# Edits to a minibinder against a pollen Ole e 1 family protein

The starting design was a 64-residue minibinder with three helices, modelled against a pollen Ole e 1 allergen and extensin family protein from flowering plants (Mesangiospermae).

Target sequence: MASNQLTISLCTLLLLQLTFLPPTSAYEASEKKVDVVVEGKVYCQSCDHYGSWSLSEAEPIPSAKVSVICRNHLRQVSFYKAYQTDEHGYFYAQLDGFKMGHNILDHPLQSCYVKLVSSPIAKCSLLSNVNYGINGAPLRYENKILRGSHYEAVVYAAGPLAFRPAHCPPETHV

Starting design: MTEEQKEILKKLEAYLAKMEAGGPDALSQEERADFRFLLLKLHRMLKGTEYEESFKKKFNVSFQ

The binder's second helix lay across the target's strands. Its Phe35, Phe37, Leu39 and Leu40 covered a hydrophobic patch formed by target Val37, Tyr92, Leu146 and Tyr151, while its Arg36, Lys41 and Arg44 paired with acidic side chains. The binder's tail ran alongside target Asn143 to Leu146, making backbone hydrogen bonds.

All structures and binding outcomes here were predicted by computer, and none was measured. Each mutant was made from the best design so far and compared with it.

## 1. Tyrosine in place of Leu40

Binder Leu40, on the second helix, sat among target Val37, Tyr92 and Leu146. Tyrosine there was computed to be strongly unfavorable. The mutant could not be placed reliably on the target, perhaps because a large ring with a polar hydroxyl fitted poorly into this nonpolar site.

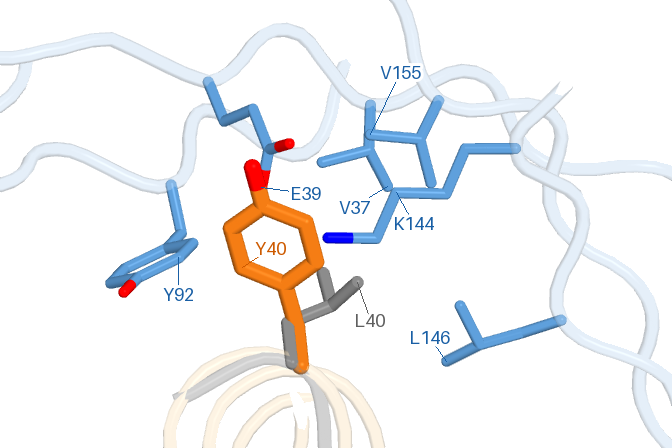
Tyrosine (orange) in place of Leu40 (gray), overlaid on the earlier pose, with target residues in blue, including Val37, Tyr92 and Leu146. Only one of the repeated predictions is pictured each time, with dashes for its possible hydrogen bonds; a bond that most other predictions lack is treated as absent in the text.

## 2. Valine in place of Arg44

Further along that helix, Arg44 formed a salt bridge with target Asp86, leaned on Tyr90 and hydrogen-bonded to Tyr92. The edit was computed to be highly unfavorable, leaving no dependable binding mode. Short, uncharged valine presumably could supply neither the reach nor the polar bonds of arginine.

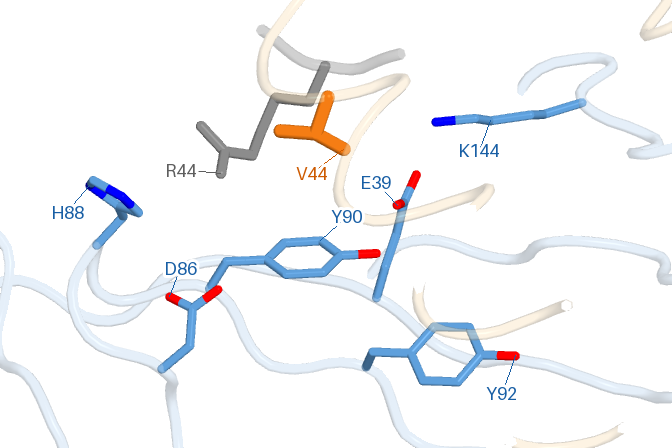
Valine in place of Arg44, with target Asp86, Tyr90 and Tyr92.

## 3. Methionine in place of Lys41

Lys41, also on the binder's second helix, paired with target Asp86 and Glu87 and rested against Tyr92. Methionine was computed to be unfavorable by a wide margin, and the binder's placement became uncertain. Since methionine keeps much of lysine's length, the missing positive charge was the likely cause.

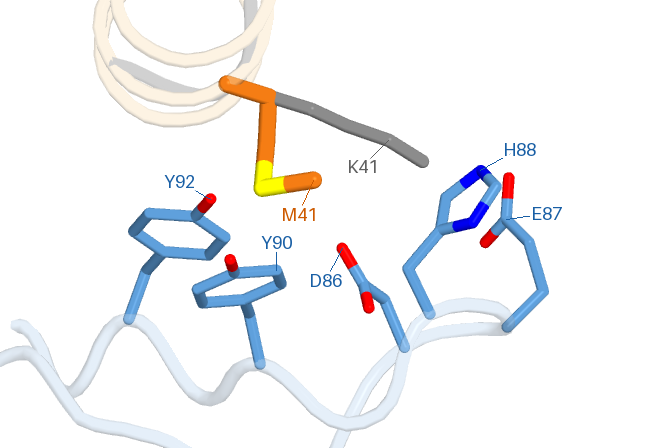
Methionine in place of Lys41, overlaid on the earlier pose, with target Asp86, Glu87 and Tyr92.

## 4. Phenylalanine in place of Leu40

This edit put a purely nonpolar ring where leucine met target Val37, Tyr92 and Leu146. It was computed to be unfavorable, though less severely than tyrosine. Again no trustworthy pose emerged, suggesting that the ring itself was a poor fit and that tyrosine's hydroxyl added to the cost.

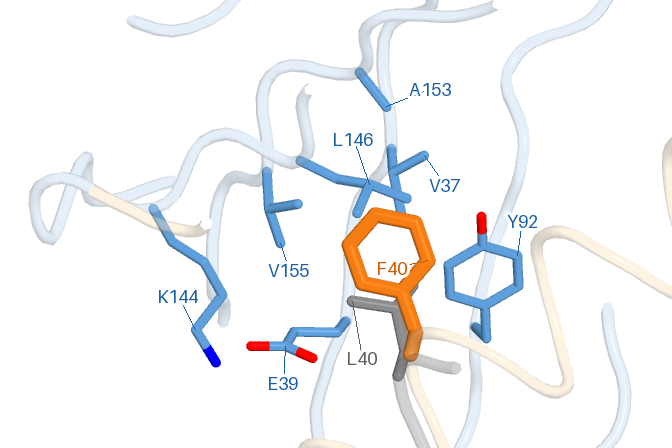
Phenylalanine in place of Leu40, with target Val37, Tyr92 and Leu146.

## 5. Asparagine in place of both Pro24 and Ala33

Binder Pro24, in the loop after the first helix, touched target His150. Ala33, on the second helix, hydrogen-bonded through its backbone to target Gln94. Together the edits were computed to be favorable, and this mutant became the best design so far.

Asn24 hydrogen-bonded to target His150. Asn33 kept the backbone bond, settled against Gln94 and added a hydrogen bond to target Asp96, while binder Arg36 gained contact with target Leu146. Small amides probably suited these polar neighbours, although neither edit could be credited alone.

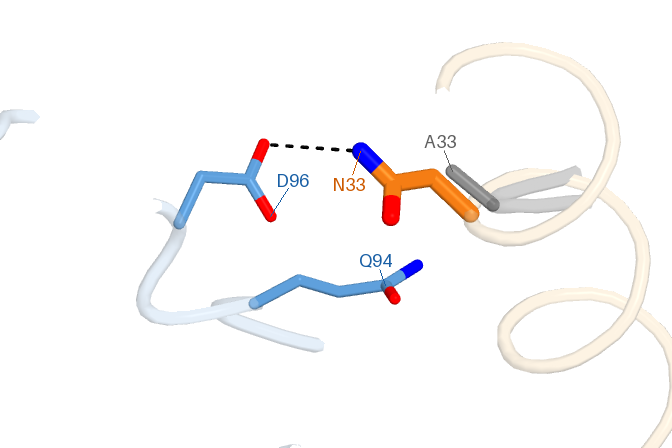
Asparagine in place of Ala33, with target Gln94 and Asp96.

## 6. Histidine in place of Arg32

Arg32, on the binder's second helix, lay near the like charge of target Lys33. The switch to histidine was computed to be unfavorable. His32 made no lasting contact with the target, so arginine's reach may have been worth more than any relief from repulsion.

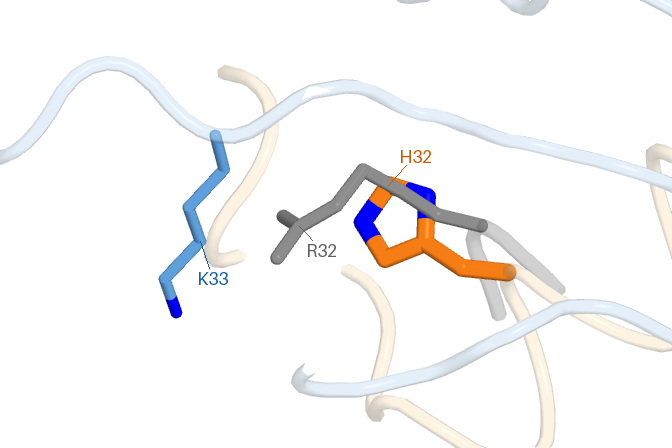
Histidine in place of Arg32, with target Lys33.

## 7. Tyrosine in place of both Asn24 and Arg32

Binder Asn24 had hydrogen-bonded to target His150, and Arg32 had been close to target Lys33. This pair of edits was computed to be strongly unfavorable.

Tyr24 rested on His150 without the hydrogen bond, while Tyr32 bonded to the His150 backbone and touched target Tyr151. Binder Met19 lost Tyr151, and target Asp86 changed partners from binder Arg44 to Lys41. The rings may have shifted the binder, but their effects could not be separated.

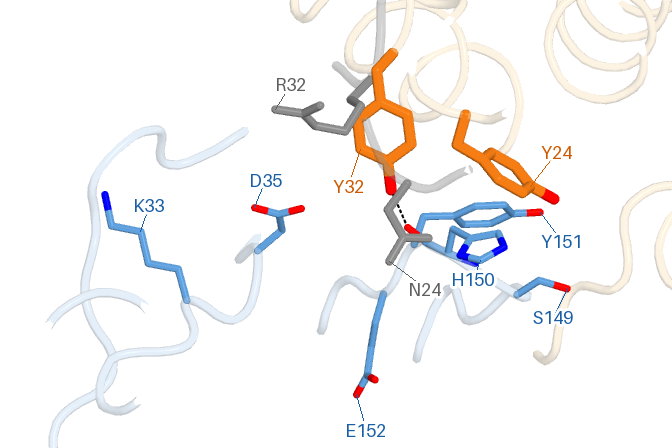
Tyrosine in place of Asn24 and Arg32, with target Lys33, His150 and Tyr151.

## 8. Asparagine in place of Lys41

In the best design so far, Lys41 made a salt bridge with target Glu87. Replacing it was computed to be very unfavorable. Asn41 touched and hydrogen-bonded to target Tyr92, but the bridge was gone, as was that between binder Arg44 and target Asp86. Like methionine, asparagine pointed to a need for positive charge here.

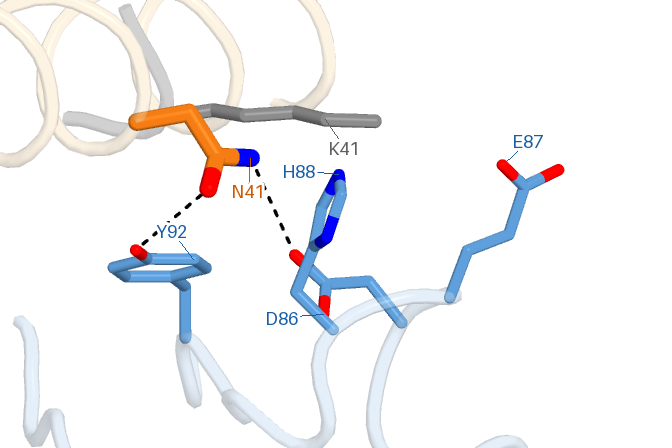
Asparagine in place of Lys41, with target Asp86, Glu87 and Tyr92.

## 9. Valine in place of Met19, glycine in place of Asn60

Met19, on the binder's first helix, lay against target His150 and Tyr151. Asn60, in the tail, hydrogen-bonded to the backbone of target Arg147 and touched Gly148. The combination was computed to be unfavorable.

Val19 reached only His150, Gly60 merely grazed the target, and binder Ser62 lost its backbone bond to target Ile145. Flexible glycine may have loosened the tail, though the shorter valine could also have contributed.

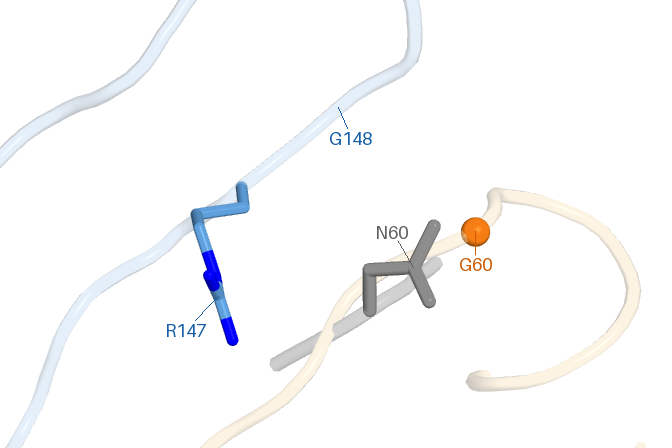
Glycine in place of Asn60, with target Arg147 and Gly148.

## 10. Arginine in place of Phe37, glutamine in place of Ser62

Binder Phe37, on the second helix, packed against target Tyr92, and Ser62 in the tail paired backbones with target Ile145. The result was computed to be highly unfavorable.

Both new residues kept those contacts. Elsewhere hydrogen bonds shifted: binder Arg44 exchanged target Tyr92 for Tyr90, and binder Asn33 and Asn60 lost bonds to target Gln94 and Arg147, respectively. Arginine may have disturbed the packing around Tyr92, but neither edit was tried alone.

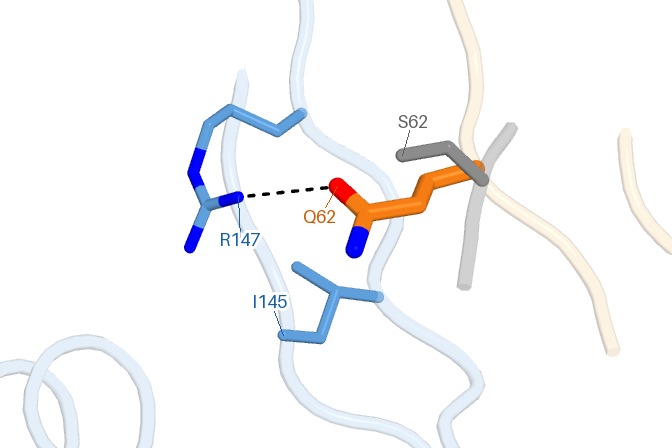
Glutamine in place of Ser62, with target Ile145 and Arg147.

## 11. Tyrosine in place of Glu20, glutamine in place of Asn33

Glu20, on the binder's first helix, only brushed target His150, whereas Asn33 bonded to target Gln94 and Asp96. These edits were computed to be strongly unfavorable, and no reliable complex was predicted. The longer glutamine might have misaligned the amide, or the tyrosine might have crowded His150.

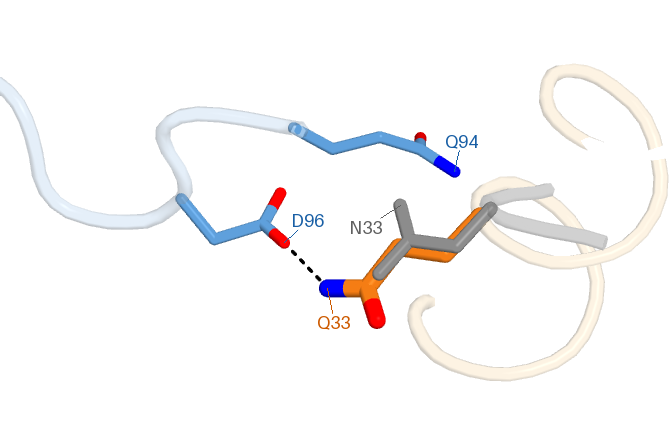
Glutamine in place of Asn33, with target Gln94 and Asp96.

## 12. Leucine in place of Arg44

Binder Arg44 bonded to target Asp86 and Tyr92 and lay against His88 and Tyr90. Leucine was computed to be unfavorable by a large margin, with the pose left unresolved. As with valine, a hydrophobic side chain apparently could not replace arginine's charged, hydrogen-bonding tip.

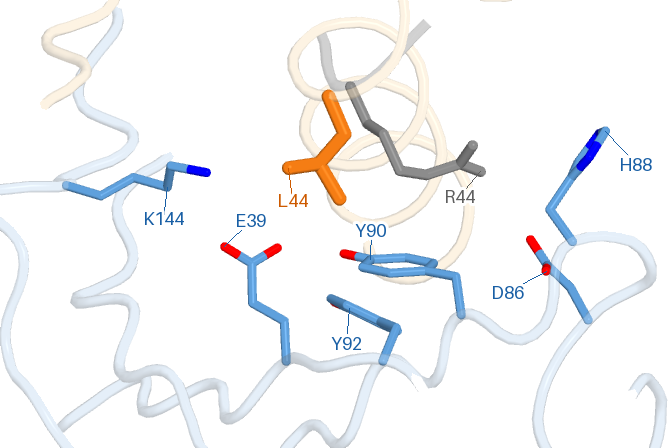
Leucine in place of Arg44, with target Asp86, His88, Tyr90 and Tyr92.

## 13. Glutamate in place of Leu40

In the best design so far, Leu40 nestled among target Val37, Tyr92, Leu146 and Val155. An acid here was computed to be very unfavorable and gave no credible pose. Burying a charge among nonpolar groups was probably costly, just as aromatic bulk had seemed to be.

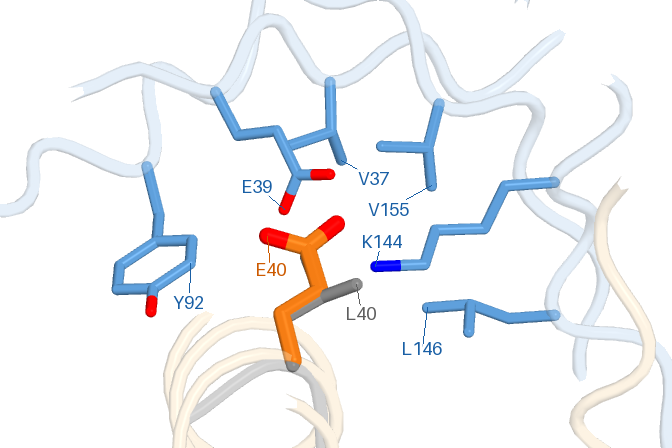
Glutamate in place of Leu40, overlaid on the earlier pose, with target Val37, Tyr92, Leu146 and Val155.

## 14. Proline in place of Leu39, serine in place of Met45

Both positions lay on the binder's second helix, where Leu39 pressed on target Tyr151 and Met45 scarcely reached target His88. The double edit was computed to be highly unfavorable, and the binder found no well-defined position. Proline plausibly disrupted the helix, although a cost from serine could not be excluded.

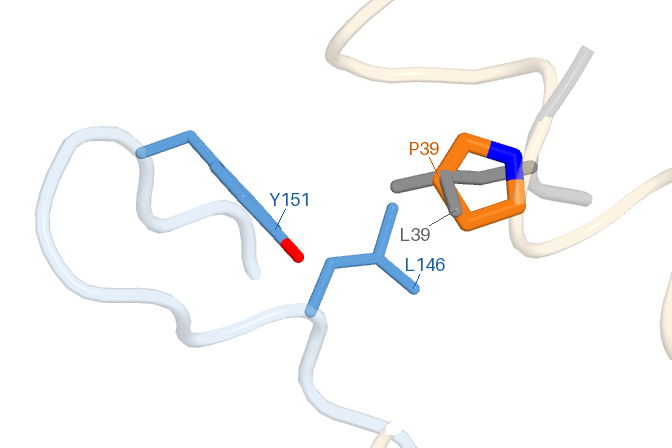
Proline in place of Leu39, overlaid on the earlier pose, with target Leu146 and Tyr151.

## 15. Lysine in place of Glu4

Glu4, early in the binder's first helix, sat near the similarly charged target Glu87. Reversing its charge was computed to be strongly unfavorable. Lys4 hardly met Glu87 and formed no salt bridge, while binder Arg32 and Lys41 gained contacts. These changes did not explain the large penalty.

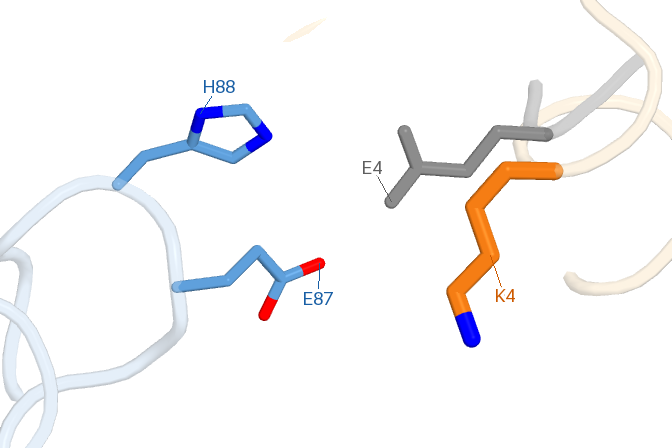
Lysine in place of Glu4, with target Glu87 and His88.

## 16. Aspartate in place of Asn60

Binder Asn60 held the tail against target Arg147 and Gly148. Its acidic counterpart was computed to be unfavorable. Asp60 hydrogen-bonded to target Ser149 instead of Arg147, and binder Ser62 lost its bond to target Ile145. Like glycine, aspartate lacks a side-chain hydrogen-bond donor, which may have been what kept the tail aligned.

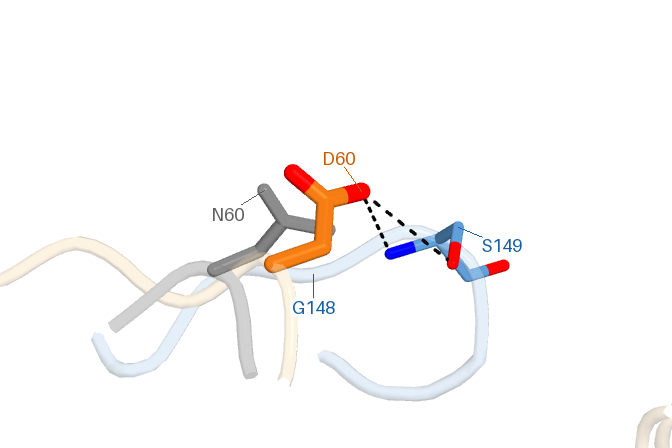
Aspartate in place of Asn60, with the earlier binder overlaid on the new pose beside target Gly148 and Ser149.

## 17. Isoleucine in place of Arg36

Arg36, midway along the binder's second helix, formed a salt bridge with target Asp35, hydrogen-bonded to Gln94 and touched Leu146. Isoleucine was computed to be strongly favorable, and the edit was kept.

Ile36 packed against target Gln94 and Ala153. Binder Arg32 took over the salt bridge with Asp35 and leaned on target Lys33, while binder Asn24 reached target Lys32. A compact hydrophobic side chain probably let the helix seat better without leaving the acid unpaired.

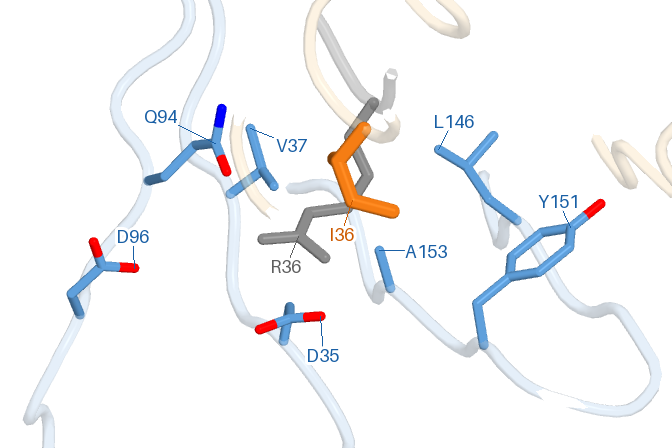
Isoleucine in place of Arg36, with target Asp35, Gln94, Leu146 and Ala153.

## The best design and what the target wants

The best design overall carried asparagine in place of Pro24 and Ala33, and isoleucine in place of Arg36. Its binding was computed to be far more favorable than that of the start, with a confidently predicted interface.

Final design: MTEEQKEILKKLEAYLAKMEAGGNDALSQEERNDFIFLLLKLHRMLKGTEYEESFKKKFNVSFQ

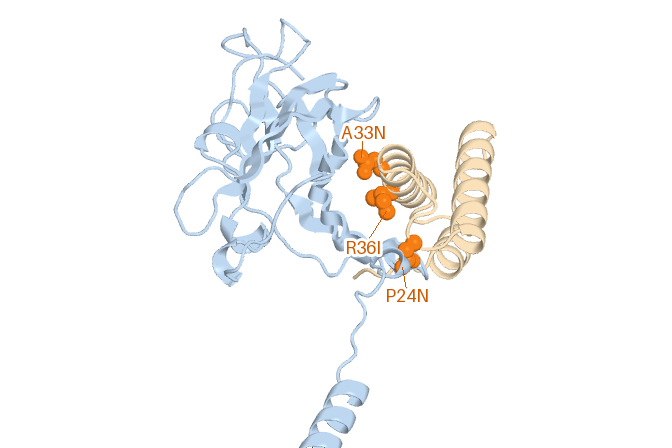
The whole final complex, with the target pale blue, the binder pale orange and the side chains that differ from the start as orange spheres.

The predictions favored an interface carried by the binder's second helix, with a hydrophobic centre of Phe35, Ile36, Phe37, Leu39 and Leu40. Branched aliphatic side chains did best among those tried at positions 36 and 40. Around that centre, the predictions preferred long, positive side chains: Lys41 and Arg44 facing target Glu87 and Asp86, and Arg32 within reach of target Asp35.

At the edges they favored asparagine, jointly at binder positions 24 and 33, and at position 60, where the tail paired with the target's backbone. They argued against rings or an acid at 40, neutral residues at 41 or 44, histidine at 32, aspartate at 60 and lysine at 4. Proline within the second helix and arginine at 37 also looked worth avoiding, though each was seen only alongside another edit.